# Designing a minibinder for ribosomal protein bS20

The target is small ribosomal subunit protein bS20 from Wolinella succinogenes.

Target sequence: MANHKSAEKRIRQTLKRTERNRYYRTRIKNITKAVKEAVASNDATKAEEALKVANKDLHKFVSKGILPKNTAARKVSRLHASVKKLSAQIA

Starting binder sequence: SEEFRRIFDALDDLEIIVHLAIVAMKHNVREMGREGEISPEEAGRILASLSRILRDFLERLVVINQGVREAGAAQ

In silico complex, binder last:
Amino acid sequence: MANHKSAEKRIRQTLKRTERNRYYRTRIKNITKAVKEAVASNDATKAEEALKVANKDLHKFVSKGILPKNTAARKVSRLHASVKKLSAQIA
Amino acid sequence: SEEFRRIFDALDDLEIIVHLAIVAMKHNVREMGREGEISPEEAGRILASLSRILRDFLERLVVINQGVREAGAAQ
Repeated sequence: MANHKSAEKRIRQTLKRTERNRYYRTRIKNITKAVKEAVASNDATKAEEALKVANKDLHKFVSKGILPKNTAARKVSRLHASVKKLSAQIA
Repeated sequence: SEEFRRIFDALDDLEIIVHLAIVAMKHNVREMGREGEISPEEAGRILASLSRILRDFLERLVVINQGVREAGAAQ
């Protein structure tokens, strides 16, 4: 049976981890949004630059244990496809 | 299309939410075992159960993603 101080410690640890998870979910959302907005503006150069940042940052999150490797790879692949489609339409 | 893009975004967000929740739970269980609040054997059983839950969820999500992709390709 856990004592009162042990329960308080577990509550604080849970809150800290929950806030960390919220921070990274927002980071991933904003990284994704930057690519999508560049594609929507028909700016292929900006879209390619945003895609490079997304590739770098999402795989960094894999090494930190934030994302599964396959999830990051799938996310980058889908963003890459949308950037490629834009470049083909403009060319 | 825009509708299918929104569905894929929601599926990705759901995957990330569940993954991070399971990782946080496993972290807490490992700490409880290390500090003696539960036995190493009990911690091991809980960690294995959390891993099975995540695996089952991810396997189901693969099937759902493929079904959505096939529906989008038919449009």

All structures and binding outcomes described here are computer predictions, not measurements.

1. The first variant makes two mutations in the binder, L20Y and E37D. L20, on the first helix, rests against target N21, R25 and I66, while loop residue E37 hydrogen-bonds to target S6 and forms a salt bridge with target R10. The pair is expected to hurt badly. No reliable bound structure emerges, so crowding by the larger tyrosine and the shorter reach of aspartate are only possible explanations.

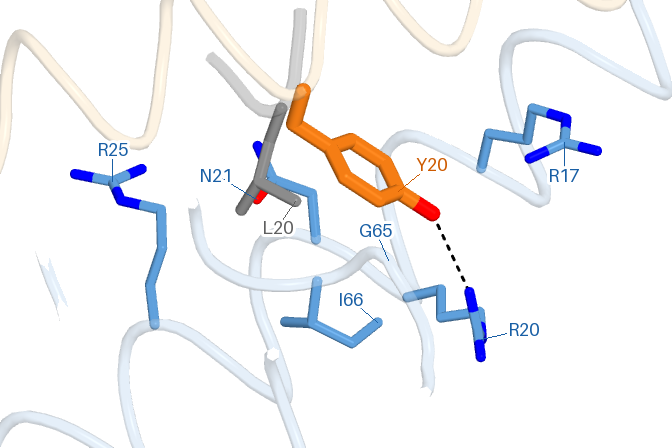
L20Y beside target N21, R25 and I66, with the old side chain in gray, the new one in orange and target residues in blue. The close-ups each come from a single predicted structure, whose polar contacts are dashed; the discussion ignores those that don't recur across predictions.

2. H19F and E35R replace a histidine that lies against target L67 and P68 and a glutamate that pairs with target K9 and R10. This variant underperforms the starting design in silico. Its placement on the target is uncertain, leaving no contacts to show which mutation is responsible.

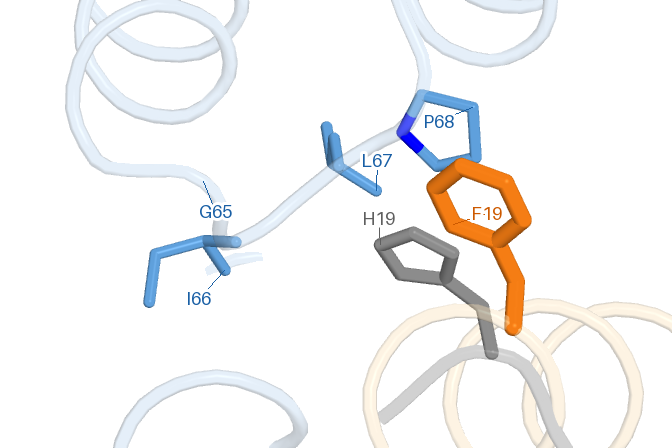
H19F near target L67 and P68, with the variant overlaid on the earlier design's pose.

3. E35R now comes alone, again replacing the binder's partner for target K9 and R10. It is expected to be a weaker binder than the start, and again has no dependable bound structure. A bulky, positive arginine may sit poorly beside those basic residues in this design, which could also account for the previous result.

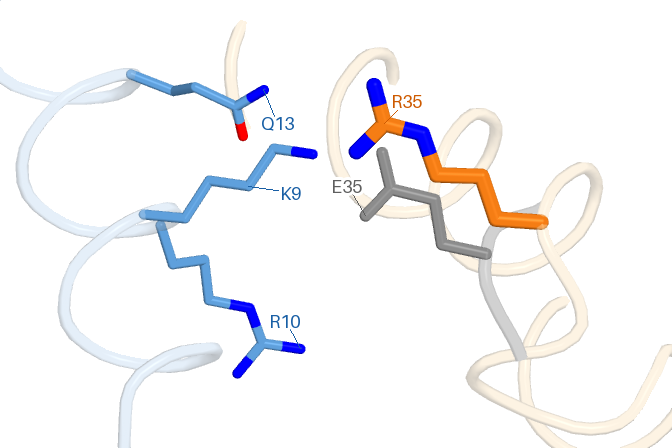
E35R with target K9, R10 and Q13.

4. R5D changes a binder residue with no stable contact, and I17A trims one that leans on target R25. Together they are expected to help greatly, and both carry forward in the best design so far. D5 only grazes target K36, A17 still meets target R25, and binder D12 and D13 settle against target K75 and K29, respectively. A smaller side chain may let the helix sit closer, and the charge reversal may suit this basic target, but the effects cannot be separated.

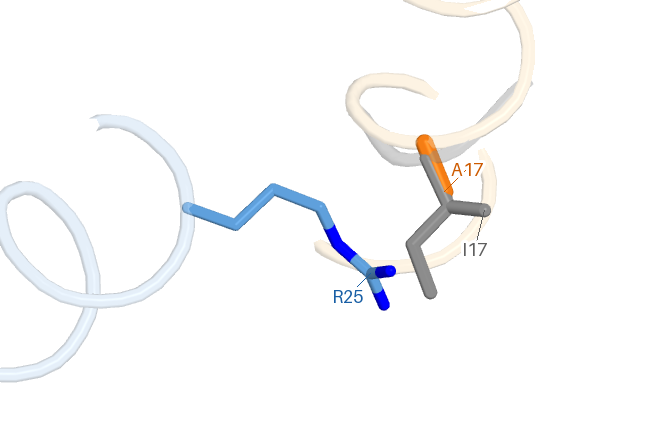
I17A next to target R25.

5. A24D puts an acid in place of an alanine that touches target R17. The variant outperforms the best design so far in silico and takes its place. D24 keeps that contact and adds a salt bridge to target R17 and a hydrogen bond to target N21. These likely outweigh the polar contacts lost elsewhere, including the bridge from binder E35 to target K9.

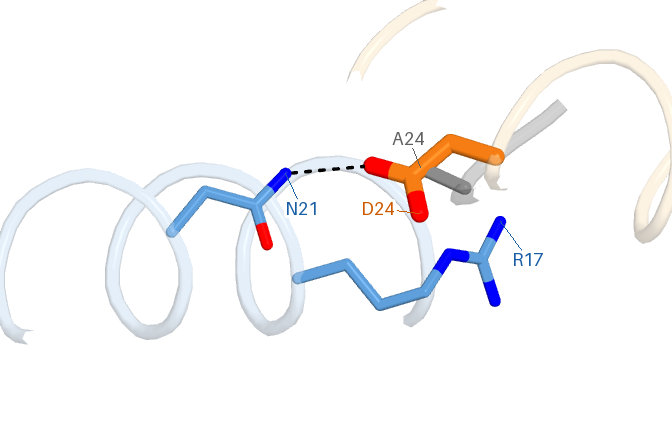
A24D with target R17 and N21.

6. E35K and E37K reverse the charges of two binder residues that both pair with target R10. Predicted binding is about the same, and the mutations are not kept. Neither lysine finds a lasting partner, which suggests that these salt bridges are dispensable here. E35R may have cost more because the starting design had less support elsewhere.

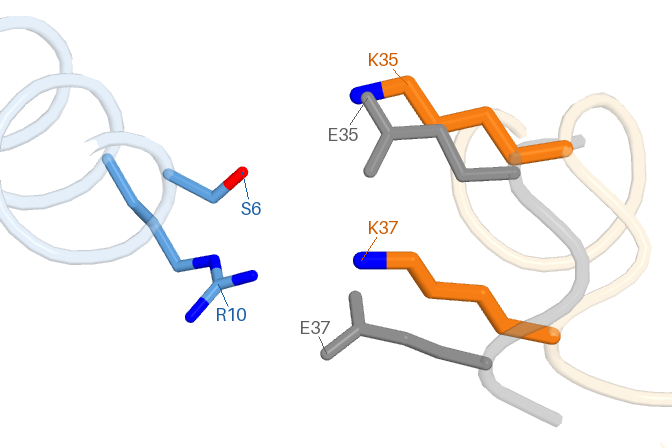
E35K and E37K near target S6 and R10.

7. N28D gives a negative charge to a binder position that currently hydrogen-bonds to target R17. It is expected to neither help nor hurt, so N28 stays. The hydrogen bond becomes a salt bridge, while binder D12 loses its bridge to target R78. With binder D24 already paired to target R17, a second acid may add little.

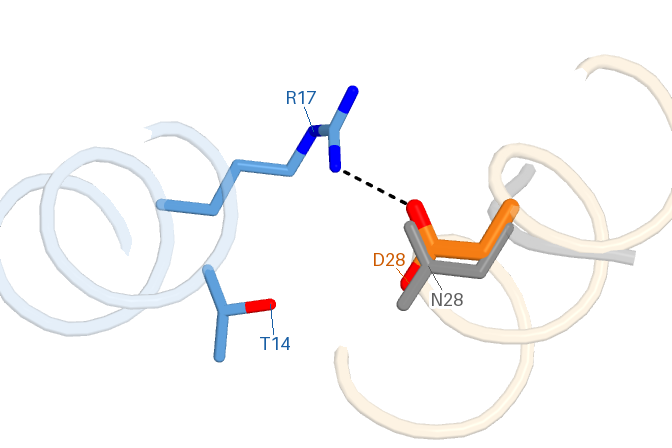
N28D beside target T14 and R17.

8. Next come H19Y and M32L. Binder H19 contacts target L67 and P68 and hydrogen-bonds to the backbone of target G65, while M32 just brushes target R10. The variant performs about as well as the best design so far in silico and is set aside. Y19 lies against target I66, L67 and P68, and L32 against target R10, so extra packing may offset the lost hydrogen bond.

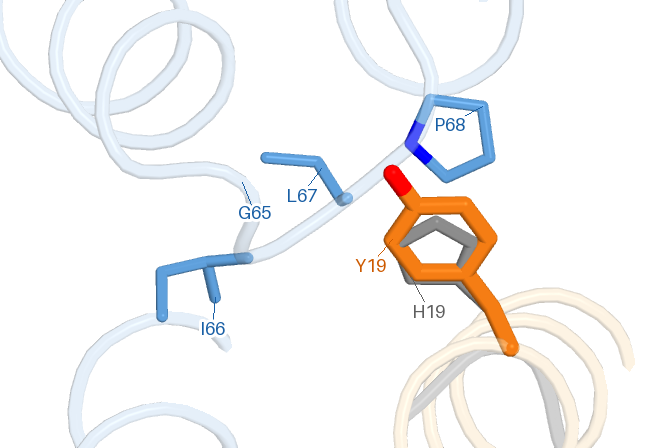
H19Y with target G65, I66, L67 and P68.

9. D9G and D12T replace two acids on the first helix. D9 pairs with target K36, and D12 with target R74, K75 and R78. The result is expected to be a much weaker binder. G9 has no stable contact, T12 only skims the surface, and binder D13 loses its bridges to target R25 and K29. Lost charge pairing is the likely cause, though glycine may also loosen the helix.

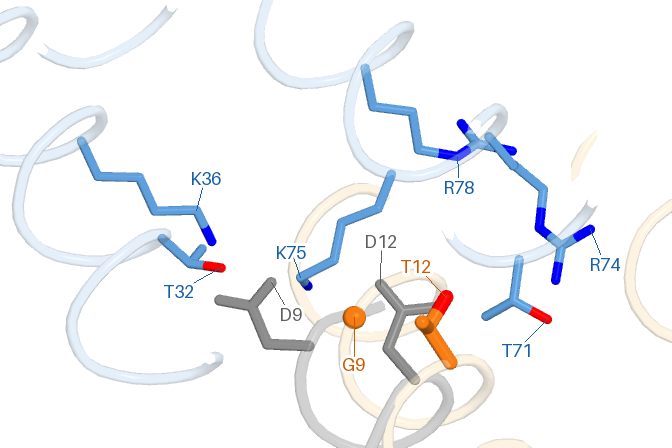
D9G and D12T with target K36, R74, K75 and R78.

10. D9E lengthens the acid paired with target K36, and M32L again replaces the methionine at the edge of target R10. Little change in binding is expected, and neither is adopted. E9 reaches both K36 and K75 on the target, and L32 meets target R10 as binder E37 loses its bridge there. Position 9 appears to accept either acid.

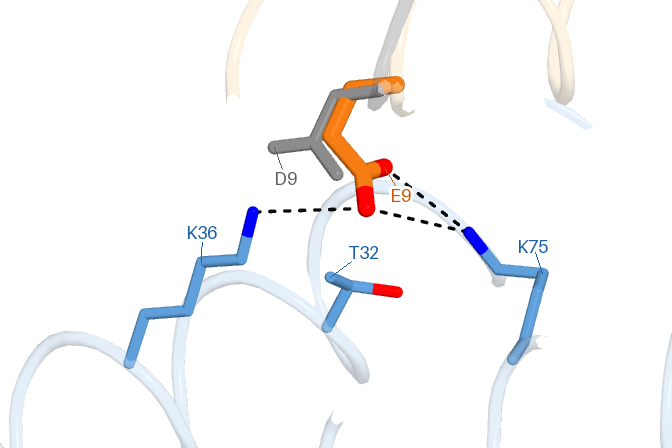
D9E near target T32, K36 and K75.

11. N28H and M32Q alter the binder's hydrogen bond partner for target R17 and its faint contact with target R10. This combination underperforms by a wide margin in silico. H28 scarcely reaches target R10, Q32 has no regular partner, and binder E35 and E37 both lose their bridges to target R10. Binder R60 also comes close to the like-charged target K29, so the binder may have shifted unfavorably.

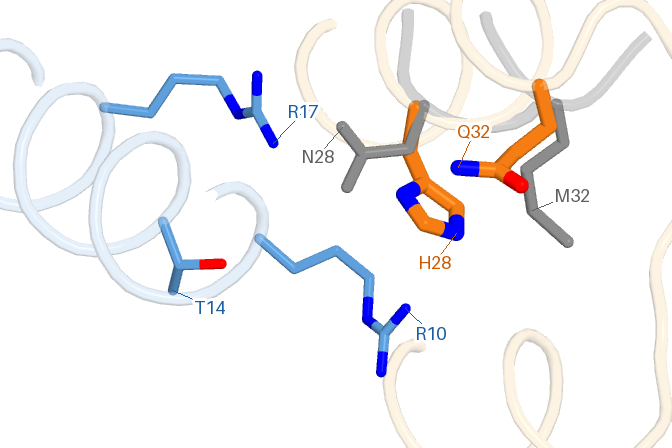
N28H and M32Q with target R10, T14 and R17.

12. D9A and E35N neutralize the acids that pair with target K36 and R10, respectively. They are expected to hurt a great deal. A9 makes no lasting contact, and N35 only brushes target S6. Since the same design tolerates lysine at position 35 in variant 6, losing D9 is the likelier cause, although it is not tested alone.

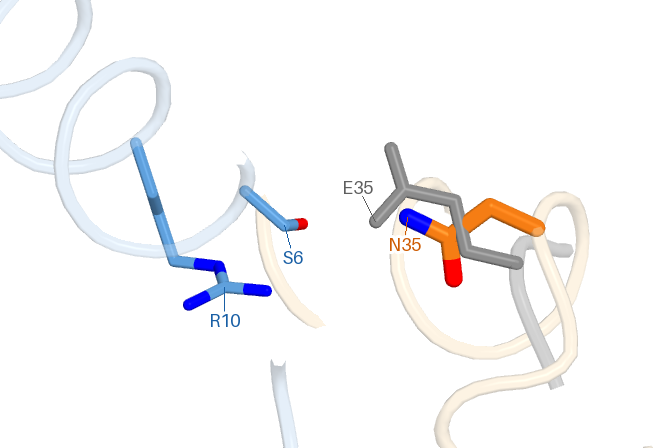
E35N near target S6 and R10.

13. D5E extends an acid that just reaches target K36, and L20A shrinks the leucine lying against target N21, R25 and I66. A weaker binder is expected. E5 gains a salt bridge to target K36, but A20 touches only target N21, and binder H19 loses its hydrogen bond to target G65. The lost packing probably costs more than the new bridge returns.

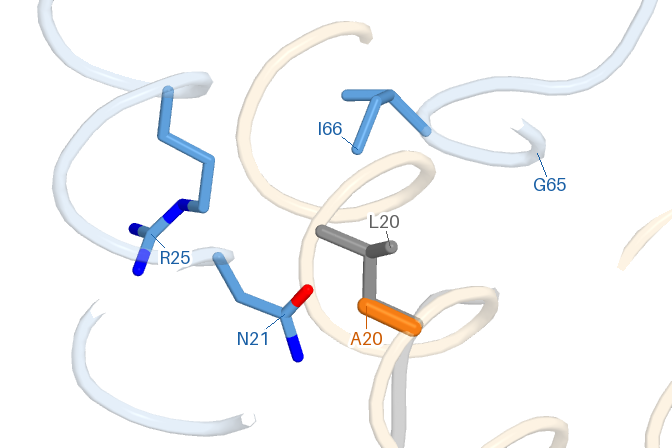
L20A with target N21, R25, G65 and I66.

14. V23K and G72E add charges on the binder's first and second helices, at positions with no stable target contact. The pair is expected to help, and this becomes the best design so far. K23 rests against target G65, and E72 forms a salt bridge with target R78. Binder D5 replaces D12 as another partner of that arginine, and binder D9 gains a bridge to target K75. The wider charge network may explain the gain, though neither mutation can take sole credit.

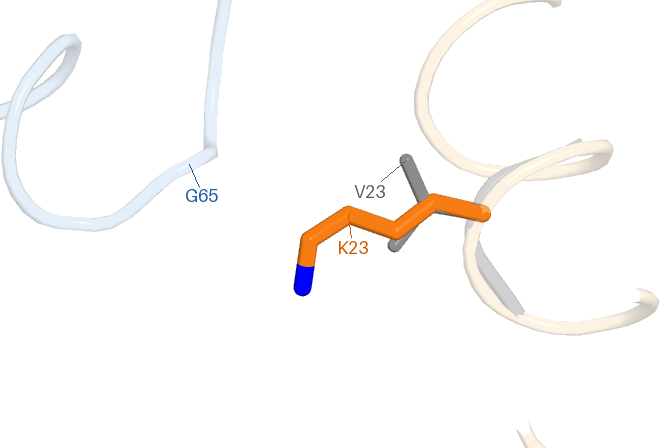
V23K beside target G65.

15. F8Y adds a hydroxyl to a binder ring that lies against target R78. The computed outcome is essentially unchanged, so F8 remains. Y8 makes the same contact, although binder E72 loses its bridge to that arginine. Either aromatic ring seems to serve.

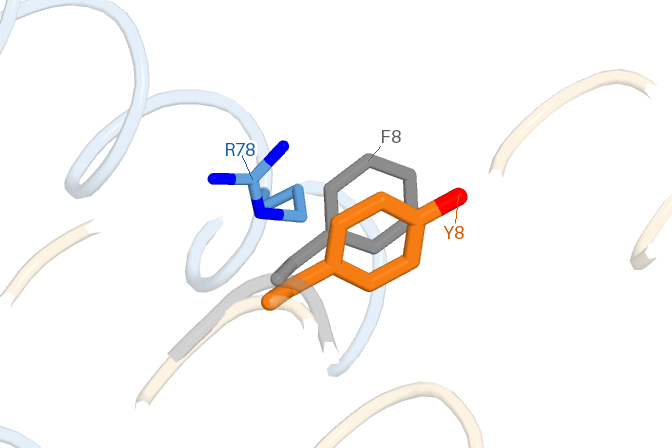
F8Y next to target R78.

16. D5Q and D9Y replace the acid paired with target R78 and the one paired with target K36 and K75. In silico, the variant heavily underperforms the best design so far. Q5 merely grazes target K36, and Y9 lies against target T32 and K36. Target R78 also loses binder E72 and has the positive binder R69 nearby. The new packing apparently cannot replace the salt bridges.

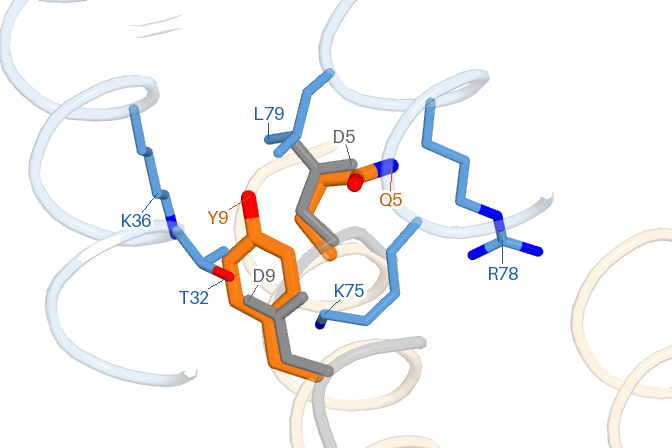
D5Q and D9Y with target T32, K36, K75 and R78.

17. L20M swaps the leucine touching target N21, R25 and I66 for methionine, and E72R reverses a charge paired with target R78. These mutations are expected to hurt. M20 keeps target N21 and R25 but misses I66, R72 finds no stable partner, and binder D5 loses its bridge to target R78. Poorer hydrophobic fit and lost charge pairing may both contribute.

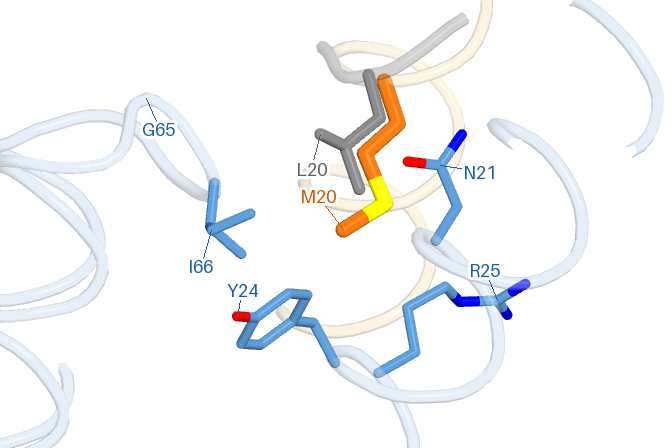
L20M with target N21, R25 and I66.

The best design overall is variant 14, which carries R5D, I17A, V23K, A24D and G72E. It is expected to be a much stronger binder than the start, and its interface is predicted with confidence.

Final binder sequence: SEEFDRIFDALDDLEIAVHLAIKDMKHNVREMGREGEISPEEAGRILASLSRILRDFLERLVVINQGVREAEAAQ

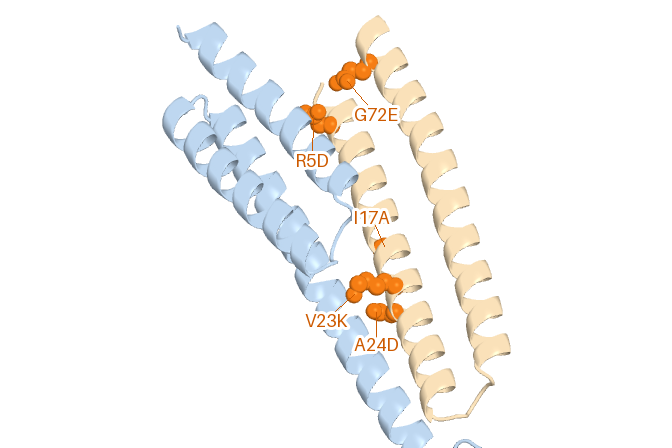
The final complex, with the target in pale blue, the binder in pale orange and the side chains that differ from the start as orange spheres.

Against this target, the predictions favor a helix that lines up acids with a long run of lysines and arginines. Binder D9 pairs with target K36 and K75, D12 with target R74 and K75, D13 with target R25 and K29, and E15 with target R74. Binder D5 and E72 share target R78, which also meets an aromatic ring at binder position 8. Further along, an aspartate at binder position 24, facing target R17 and N21, is the only change predicted to help when made alone.

Among these charges, the favored design keeps a compact packing patch. Binder I16 meets target I28, L67 and T71, a histidine or tyrosine at position 19 covers target L67 and P68, and leucine at position 20 reaches target I66. Alanine at binder position 17 and lysine at 23 belong to improved designs, though each arrives with a second mutation. The binder's acids at 35 and 37 seem less important once the rest is in place.

The predictions argue against removing the acid at binder position 9, replacing L20 with tyrosine, alanine or methionine, reversing the charge at 72, or combining N28H with M32Q. All of those warnings rest on paired mutations, whereas E35R is expected to hurt the starting design by itself. An added salt bridge does not guarantee a predicted gain, so it is worth checking what each new contact costs elsewhere.